# Designing a minibinder against a Pseudoduganella DUF1090 protein

The surface this binder covers is built from helices and their neighbouring loops, with methionines, leucines and aromatic rings lying among charged side chains. It belongs to a DUF1090 family protein from Pseudoduganella, and the sequence shown may be just one domain.

Target sequence: MKRTLVAMALLAMAATALAKEKMQTKAQCEGKCLPMLYELNADKTAAHQQRLKNIRAKKEGVTDPQKLKELAEAEEVEVEKFEAAHEKICRQMCSYFPDTL

The starting binder has three helices and 85 residues: NLNIDHIDDRIYFELWLAAYDFLEEVKENGEEDVEEELDDFLDKQRKIVEKYLEKLDEEERKEQKAALVALLKVIRKFIIKELNQ

The two are predicted to dock like this:
């Protein structure tokens, strides 16, 4: 009962909110995709954020310009890798919706 | 034109993510009977989603069940295509 009510509430909230903005076009799908994937892949998203936090922590107290540049590049690579992977998935998932109604 | 626009948005993304997880697992393990594993995976996903659909009224359940069947066919074709590359 209690677990079923929580599942029903989550589905009902998602269905109500999403039914109001039901995906019918590629643009609508693309607008919802990344936030939804990050929510649904919460563990992978948290791991990504932890890797970023670790890189940013290594910058504290560092004064060597070359070392700071290397850490900034590592941060950029982590961001780009994570974002590119999910953008590719979203492009593919949303390719099945028409451009217009 | 697959009428997938009738499916619940969250179910749509959840099924695709499960499919990507399946695809990654198969690529890492190099399974020999991939099509059988794929059909078993899709049947399991269908049963899980159909159980959630039981909570909808009859009209919505019929619409989403039809969209589910169409989506699973799309996902199957996608995975086979990715594994043959």
């Amino acid at each position: 009962m209690k677990r079923t009510l929580v599942a029903m509430a989550l589905l009902a909230m998602a269905a109500t909110a999403l039914a109001k903005e039901k995906m019918q076009t590629k643009a609508q799908c693309e607008g919802k995709c990344l936030p939804m994937l990050y929510e649904l892949n919460a563990d992978k998203t948290a791991a990504h954020q932890q890797r970023l936090k670790n890189i940013r922590a290594k910058k504290e107290g560092v004064t060597d310009p070359q070392k700071l540049k290397e850490l900034a590049e590592a941060e950029e690579v982590e961001v780009e890798k994570f974002e590119a992977a999910h953008e590719k998935i979203c492009r593919q998932m949303c390719s099945y919706f028409p451009d217009t109604l | 034109n697959l009428n997938i626009d009738h499916i619940d948005d969250r179910i749509y993304f959840e099924l695709w993510l499960a499919a990507y997880d399946f695809l990654e697992e198969v690529k890492e393990n190099g399974e020999e009977d991939v099509e059988e594993e794929l059909d078993d995976f899709l049947d399991k996903q269908r049963k899980i989603v159909e159980k959630y659909l039981e909570k909808l009224d009859e009209e919505e359940r019929k619409e989403q069940k039809a969209a589910l069947v169409a989506l699973l066919k799309v996902i199957r074709k996608f995975i086979i295509k990715e594994l043959n590359q």

Every structure and binding verdict here comes from computation rather than experiment. Each trial alters the current lead, meaning the best design so far, and is judged against it. Substitutions are always in the binder.

## Trial 1: Asp9 to Arg, Phe13 to Leu

Problem: True or false: these substitutions are predicted to favor binding.

Solution: False; they are predicted to disfavor it. Both sit in the binder's first helix. Phe13 lies against target Met23, Cys29, Lys32, Cys33, Met36, Leu37 and Met93. The smaller leucine reaches Leu40 but gives up Met23, Lys32 and both cysteines. Arg9 trades a salt bridge with target Lys32 for a hydrogen bond to the Met23 backbone, and the binder shifts. Poorer filling of the hydrophobic patch is a plausible cause, though either substitution could contribute.

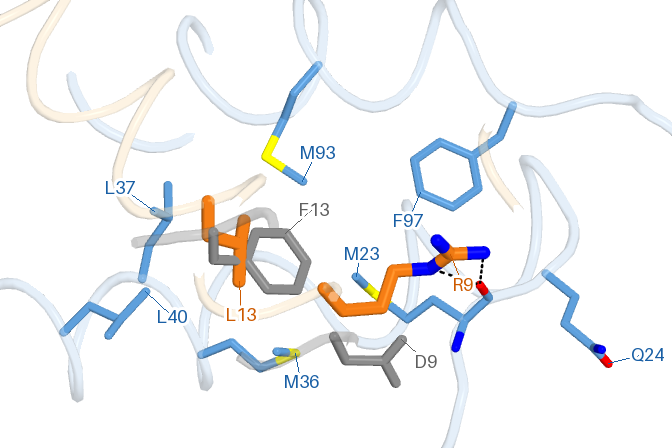
Phe13 to Leu and Asp9 to Arg near target Met23, Met36 and Met93, with old side chains gray, new ones orange and target residues blue. The close-ups each come from a single predicted structure, whose polar contacts are dashed; a bond that most other predictions lack is treated as absent in the text.

## Trial 2: Asp5 to Thr, Asp9 to Ala, Tyr12 to Arg

Problem: Identify the predicted impact on binding strength.

Solution: It falls sharply. No reliable binding arrangement emerges, so only the old contacts can guide us. Asp5, in the binder's opening loop, only grazes the target, and Asp9 pairs with target Lys32. Tyr12 rests on target Met23, Met93 and Phe97 and hydrogen-bonds to the Met93 backbone. A charged arginine probably suits that greasy setting poorly.

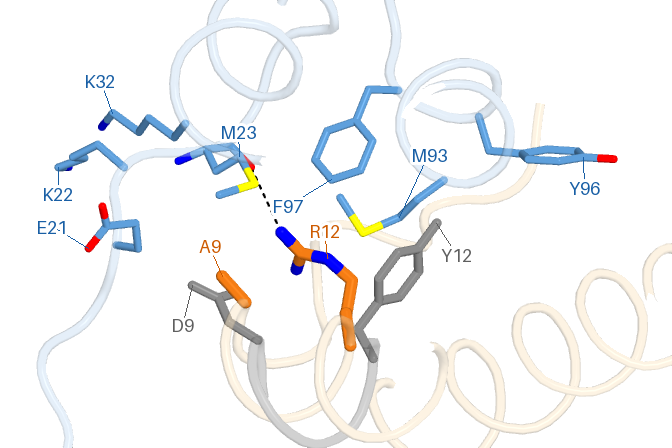
Asp9 to Ala and Tyr12 to Arg, with target Met23, Lys32, Met93 and Phe97.

## Trial 3: Asp5 to Glu, Glu24 to Asn

Problem: A quick check on this pair: predicted gain, loss or wash?

Solution: A wash. The longer Glu5 reaches target Phe97, while Asn24, in the first helix, gives up a faint touch on target Lys44. Neither original residue makes much contact here, which may explain the indifference. The starting design remains the current lead.

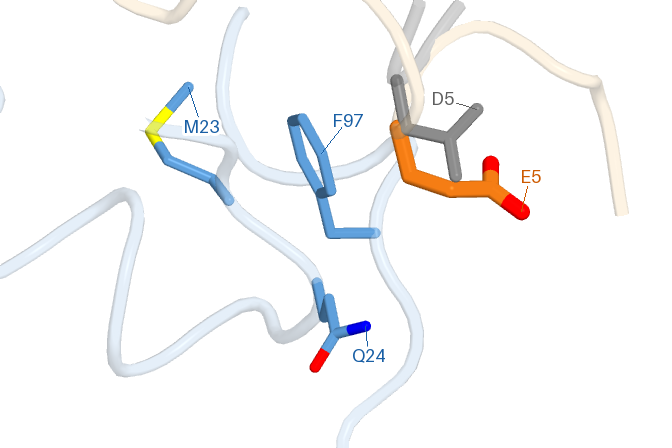
Asp5 to Glu beside target Met23, Gln24 and Phe97.

## Trial 4: Phe13 to Asn, Tyr20 to His, Phe78 to Lys

Problem: Is this set expected to enhance or reduce affinity?

Solution: It is expected to reduce affinity greatly, and the model finds no convincing complex. Small, polar asparagine cannot reproduce the broad nonpolar face of Phe13. But Tyr20 also covers target Ile89, Gln92 and Met93, and Phe78, in the third helix, leans on Gln92. With all three rings changed together, we cannot divide the blame.

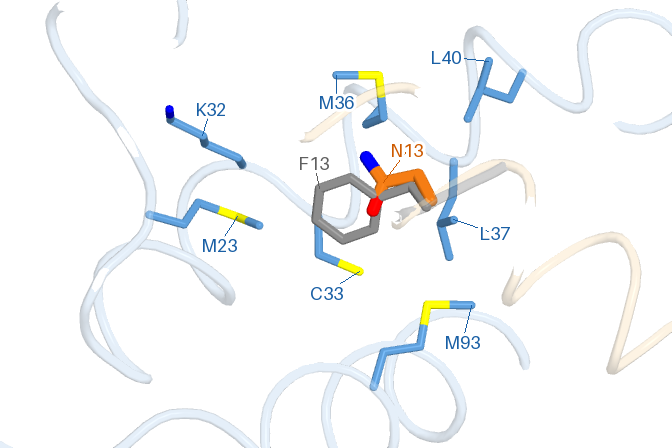
Phe13 to Asn, laid onto the earlier design's pose, among target Met23, Cys33, Met36 and Met93.

## Trial 5: Phe13 to Lys, Tyr20 to Ala

Problem: Does this variant lose affinity in the prediction?

Solution: Yes, a great deal is lost, again with no dependable placement. In the old arrangement, Lys13 would bring a positive charge among the target's methionines and close to its Lys32. Ala20 could supply neither the tyrosine's packing nor its hydrogen bond to target Gln92. Both changes look costly.

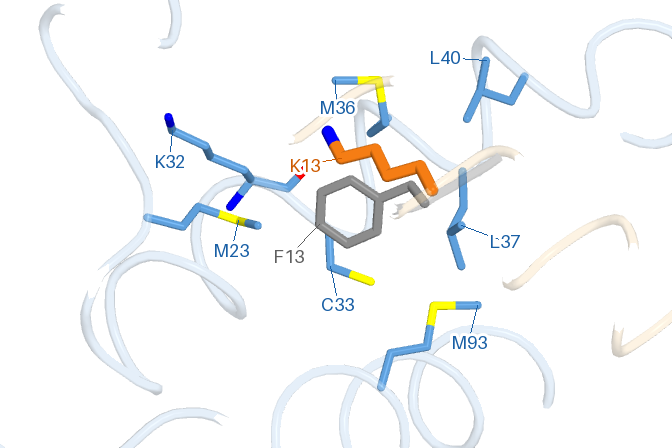
Phe13 to Lys, laid onto the earlier design's pose, near target Met23, Lys32, Met36 and Met93.

## Trial 6: Glu14 to Tyr, Phe78 to Trp

Problem: Do these substitutions bring about stronger predicted binding?

Solution: No, it weakens. In the first helix, Tyr14 leaves target Leu40 for Val6, Ala7 and Leu10, near the target's N-terminus. Trp78 keeps its packing on target Gln92 and adds a hydrogen bond. Meanwhile, binder Tyr12, Phe13 and Leu17 lose touch with target Met23, Cys29 and Met93, respectively. The new outlying contacts apparently fail to repay a looser centre.

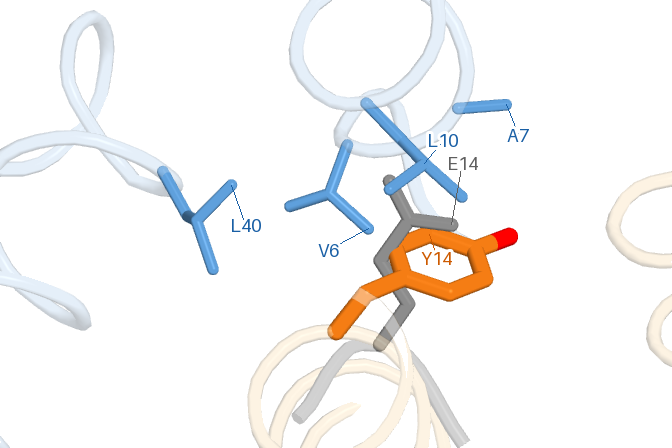
Glu14 to Tyr, with target Val6, Ala7, Leu10 and Leu40.

## Trial 7: Tyr20 to His, Asp21 to Lys

Problem: True or false: relative to the current lead, this pair would favor binding in the model.

Solution: True. The more compact His20 keeps target Ile89 and the hydrogen bond to Gln92, while releasing Met93. Its neighbour in the first helix reverses charge: Asp21 pairs with target Lys44, whereas Lys21 hydrogen-bonds to target Asn41. The binder shifts, and its Leu17 loses some packing. These polar groups may fit the edge of the site better, though the contacts alone do not explain the gain. Both substitutions are carried forward.

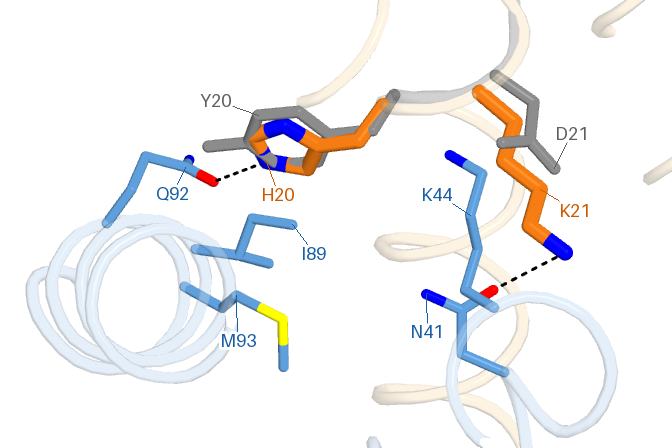
Tyr20 to His and Asp21 to Lys, with target Asn41, Lys44, Ile89 and Gln92.

## Trial 8: Asp5 to Gln, Trp16 to Met, Arg61 to Lys

Problem: What is the predicted impact of these three on binding strength?

Solution: It increases. Where Asp5 merely brushes target Lys22, Gln5 packs against target Gln24 and hydrogen-bonds to its backbone. In the first helix, flexible Met16 keeps the tryptophan's contacts with target Met93 and Tyr96 but drops Gln92. Position 61, in the third helix, has no lasting target contact either way. Binder Asp8 also gains a salt bridge with target Lys22, and Ile4 meets target Phe97. A better-seated opening loop may be the reason, but no substitution earns the credit alone. All three enter the current lead.

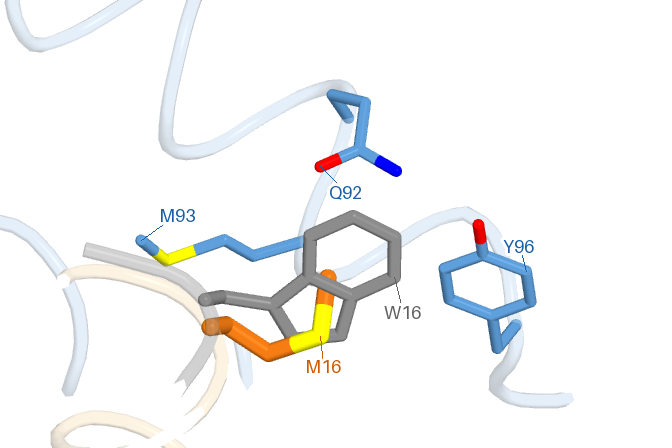
Trp16 to Met beside target Gln92, Met93 and Tyr96.

## Trial 9: Ile4 to Arg, Arg10 to Ala, Phe78 to Asn

Problem: Gain, loss or wash in predicted binding?

Solution: A large loss. Ile4 nestles against target Tyr96 and Phe97, whereas Arg4 holds nothing steadily. In the first helix, Ala10 forfeits the salt bridge to target Glu39 and most of the contact with Met36. Asn78 moves from target Gln92 to Tyr96, forming a hydrogen bond. The loop contacts of binder Gln5 and Asp8 also suffer, suggesting that several supports fail together.

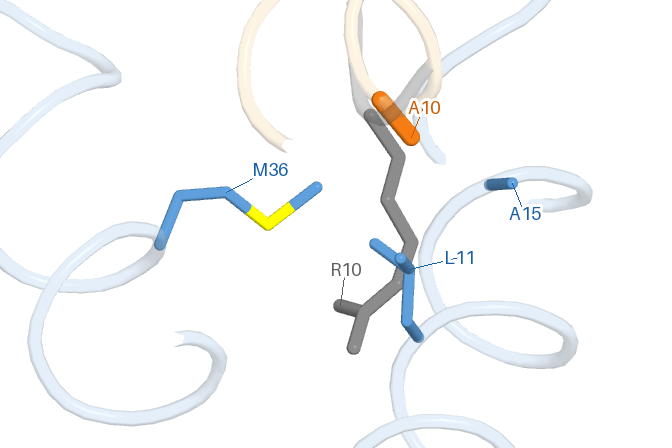
Arg10 to Ala, with the old binder laid onto the new pose, near target Leu11, Ala15 and Met36.

## Trial 10: His6 to Asn, Lys21 to Asp

Problem: Should we expect this pair to enhance or reduce affinity?

Solution: We should expect a reduction. In the current lead, binder Lys21 engages both Asn41 and Asp43 of the target. Aspartate exchanges these for its earlier salt bridge to target Lys44. In the loop, Asn6 gains a backbone hydrogen bond with target Lys22, while binder Asp8 loses its salt bridge there. The result fits a preference for lysine at 21, without isolating it.

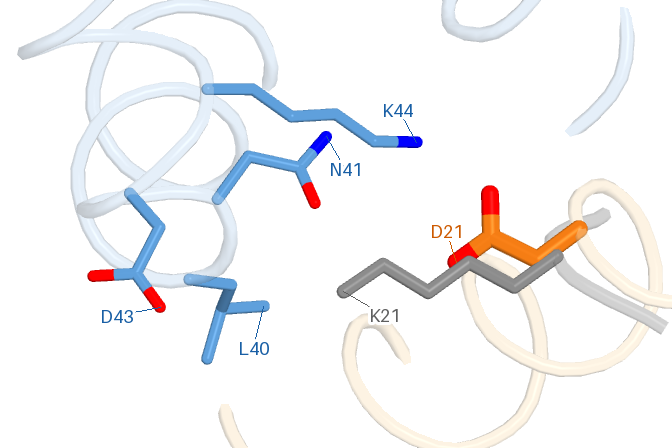
Lys21 to Asp, with target Asn41, Asp43 and Lys44.

## Trial 11: Phe13 to Trp, Glu24 to Arg

Problem: Is this variant predicted to lose affinity?

Solution: Yes, heavily. Trp13 touches the same target residues as phenylalanine, although its bulk may disturb binder Tyr12, which loses target Met93. Position 24 is easier to read. Glu24 now forms a salt bridge with target Lys44, and arginine puts like charges together instead. Binder Lys21 also loses target Asp43. Repulsion is a likely contributor, so we cannot simply blame the larger ring.

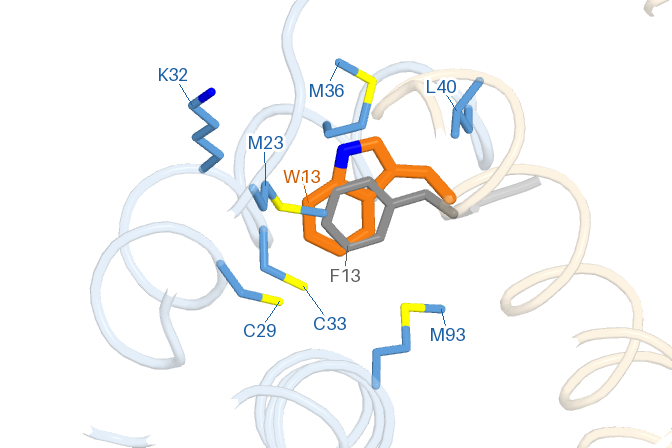
Phe13 to Trp among target Met23, Cys29, Cys33, Met36 and Met93.

## Trial 12: Leu2 to Glu, Glu14 to Pro, Phe78 to Tyr

Problem: Does this set give stronger modelled binding than the current lead?

Solution: No, binding is predicted to be far weaker. Glu2 abandons the leucine's hold on target Tyr96. Pro14 keeps target Leu40 and adds Met8 and Leu10, but proline lacks the backbone hydrogen needed within a helix and may distort it. Tyr78 moves from target Gln92 to Tyr96. The binder shifts, and its Gln5, Asp8 and Asp9 each lose a polar link.

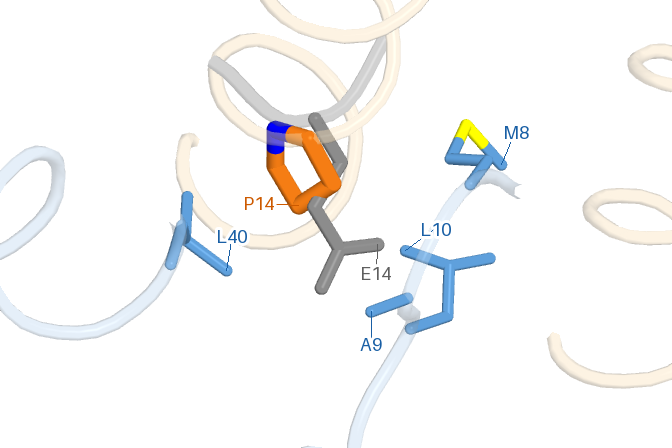
Glu14 to Pro, with the old binder laid onto the new pose, near target Met8, Leu10 and Leu40.

## Trial 13: Asp9 to Ser, Gln45 to Met

Problem: True or false: these changes would favor predicted binding.

Solution: False; it is essentially unaffected. Asp9 attracts target Lys32 but also sits near the like-charged target Glu21. Serine removes both effects, keeps the backbone link to Glu21 and adds another hydrogen bond there, so the changes may cancel. Position 45, in the second helix, makes no steady target contact. The current lead stays.

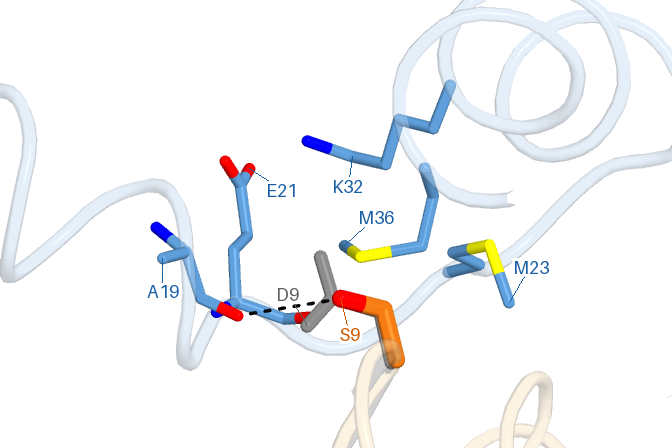
Asp9 to Ser beside target Glu21, Met23 and Lys32.

## Trial 14: His6 to Glu, Asp9 to Pro, Val74 to Ile

Problem: Identify the modelled effect on binding strength.

Solution: It is about unchanged. Pro9 loses aspartate's polar links but packs against target Lys22, Met23 and Lys32. Proline is generally easier to accommodate at a helix's start, as here, than farther in. Ile74, in the third helix, preserves contact with target Tyr96. Glu6 bonds to target Lys22 through the backbone while binder Asp8 loses its salt bridge. That same exchange occurs in trial 10, which points toward position 21 as the cause of that loss.

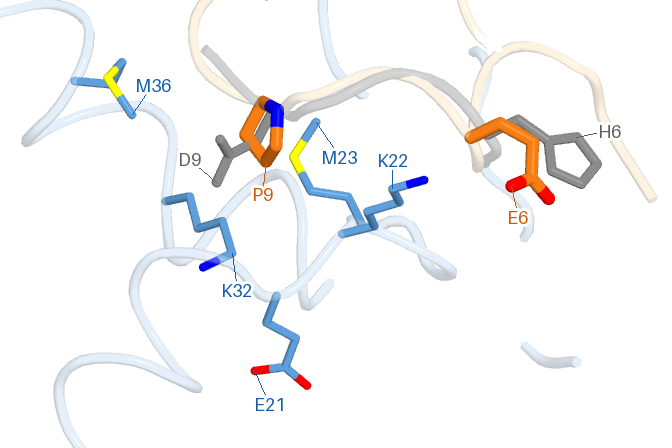
Asp9 to Pro and His6 to Glu, with target Glu21, Lys22, Met23 and Lys32.

## Trial 15: Asp8 to Gln, Phe13 to Ala, Met16 to Phe

Problem: Does the prediction show a gain, a loss or a wash?

Solution: A severe loss, with no trustworthy docked structure. Ala13 removes the ring that spans the target's hydrophobic patch, and neutral Gln8 cannot form a salt bridge to target Lys22. Phe16 offers a new ring where methionine meets target Met93 and Tyr96, but it does not rescue the combination.

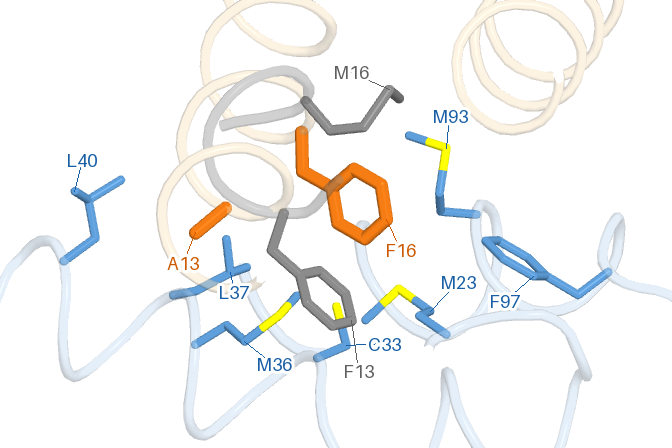
Phe13 to Ala and Met16 to Phe, with target Met23, Met36, Met93 and Phe97.

## Trial 16: Asp8 to Tyr, Tyr52 to Glu, Gln64 to Tyr

Problem: Is this variant expected to have enhanced or reduced affinity?

Solution: Greatly reduced affinity is expected. Tyr8 replaces the salt bridge to target Lys22 with packing on Leu18 and Lys22. Position 52, in the second helix, stays clear of the target, and position 64, in the third, only skims Lys22, though either might affect the binder's fold. The binder moves, its Ile4 leaves target Tyr96 and Phe97, and its Gln5 loses the bond to target Gln24. Since trial 14 tolerates losing the salt bridge, this wider disruption is the likelier cause.

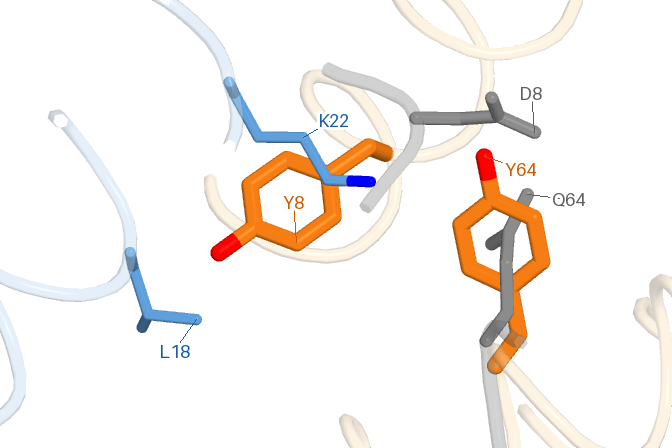
Asp8 to Tyr and Gln64 to Tyr, with the old binder laid onto the new pose, near target Leu18 and Lys22.

## Trial 17: Ile7 to Leu, Asp9 to Val, Glu14 to Lys

Problem: Do these substitutions cost any predicted affinity?

Solution: No, it is roughly preserved. Leu7, like isoleucine, only brushes the target's loop. Val9 retains the backbone bond to target Glu21 and the packing on Met23 and Lys32, shedding attraction and repulsion together. Lys14 all but releases target Leu40, suggesting that this contact matters little. The current lead is kept.

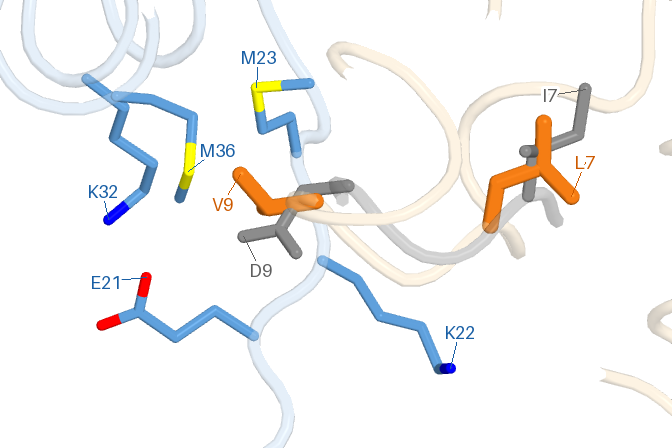
Asp9 to Val and Ile7 to Leu, with target Glu21, Lys22, Met23 and Lys32.

## Trial 18: Asp9 to Glu, Arg10 to Glu, Phe13 to Asn

Problem: Is stronger binding predicted to result?

Solution: No, it weakens drastically, and the binder cannot be placed with confidence. Glu9 keeps the original charge, but Glu10 would face target Glu39 with repulsion in place of a salt bridge. Asn13 again removes the central ring. Those two changes are the likeliest culprits.

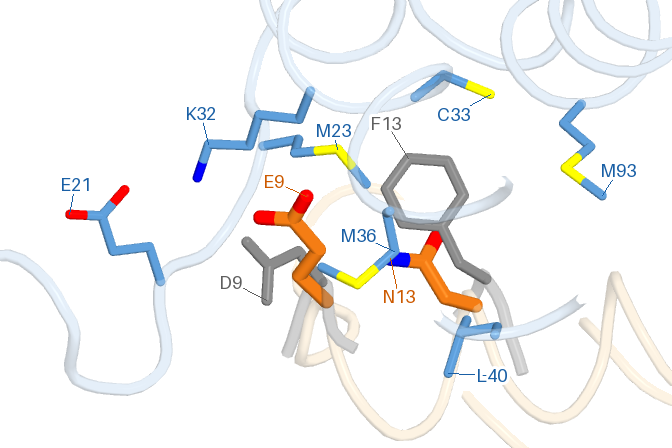
Phe13 to Asn and Asp9 to Glu, laid onto the earlier design's pose, near target Glu21, Lys32, Met36 and Met93.

## What this target wants from a binder

The best design comes from trial 8 and carries Asp5 to Gln, Trp16 to Met, Tyr20 to His, Asp21 to Lys and Arg61 to Lys. It is predicted to bind far better than the start, with a confidently modelled interface.

Its sequence: NLNIQHIDDRIYFELMLAAHKFLEEVKENGEEDVEEELDDFLDKQRKIVEKYLEKLDEEEKKEQKAALVALLKVIRKFIIKELNQ

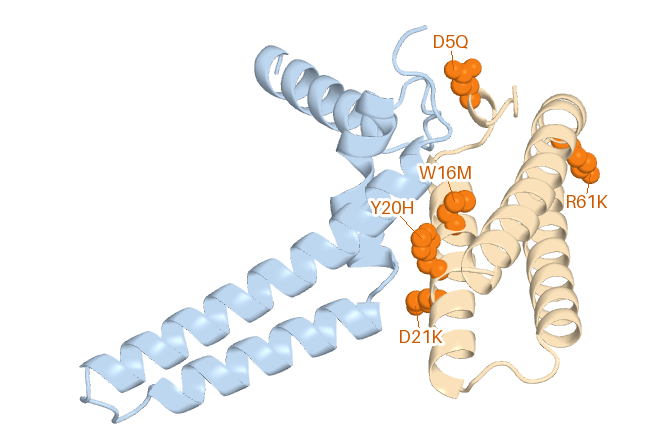
The whole final complex, with the target pale blue, the binder pale orange and side chains that differ from the start as orange spheres.

The predictions favor a first helix with a hydrophobic centre. Binder Phe13 covers target Met23, Met36, Met93 and the two nearby cysteines, supported by Tyr12, Met16 and Leu17. Every variant replacing Phe13 fares worse, although each carries other substitutions too. Nonpolar binder residues Leu2, Ile4 and Val74 meet target Tyr96, and Phe78 rests on target Gln92.

Around that centre, the predictions favor matched polar partners: binder Arg10 with target Glu39, Lys21 with target Asn41 and Asp43, and Glu24 with target Lys44. Binder His20 hydrogen-bonds to target Gln92, and binder Gln5 to the backbone of target Gln24. Position 9 is permissive, accepting serine, proline or valine.

They disfavor combinations that put charges in place of the hydrophobic contacts, set like charges face to face, place proline inside the first helix, or gain contacts near the target's N-terminus while loosening the main site.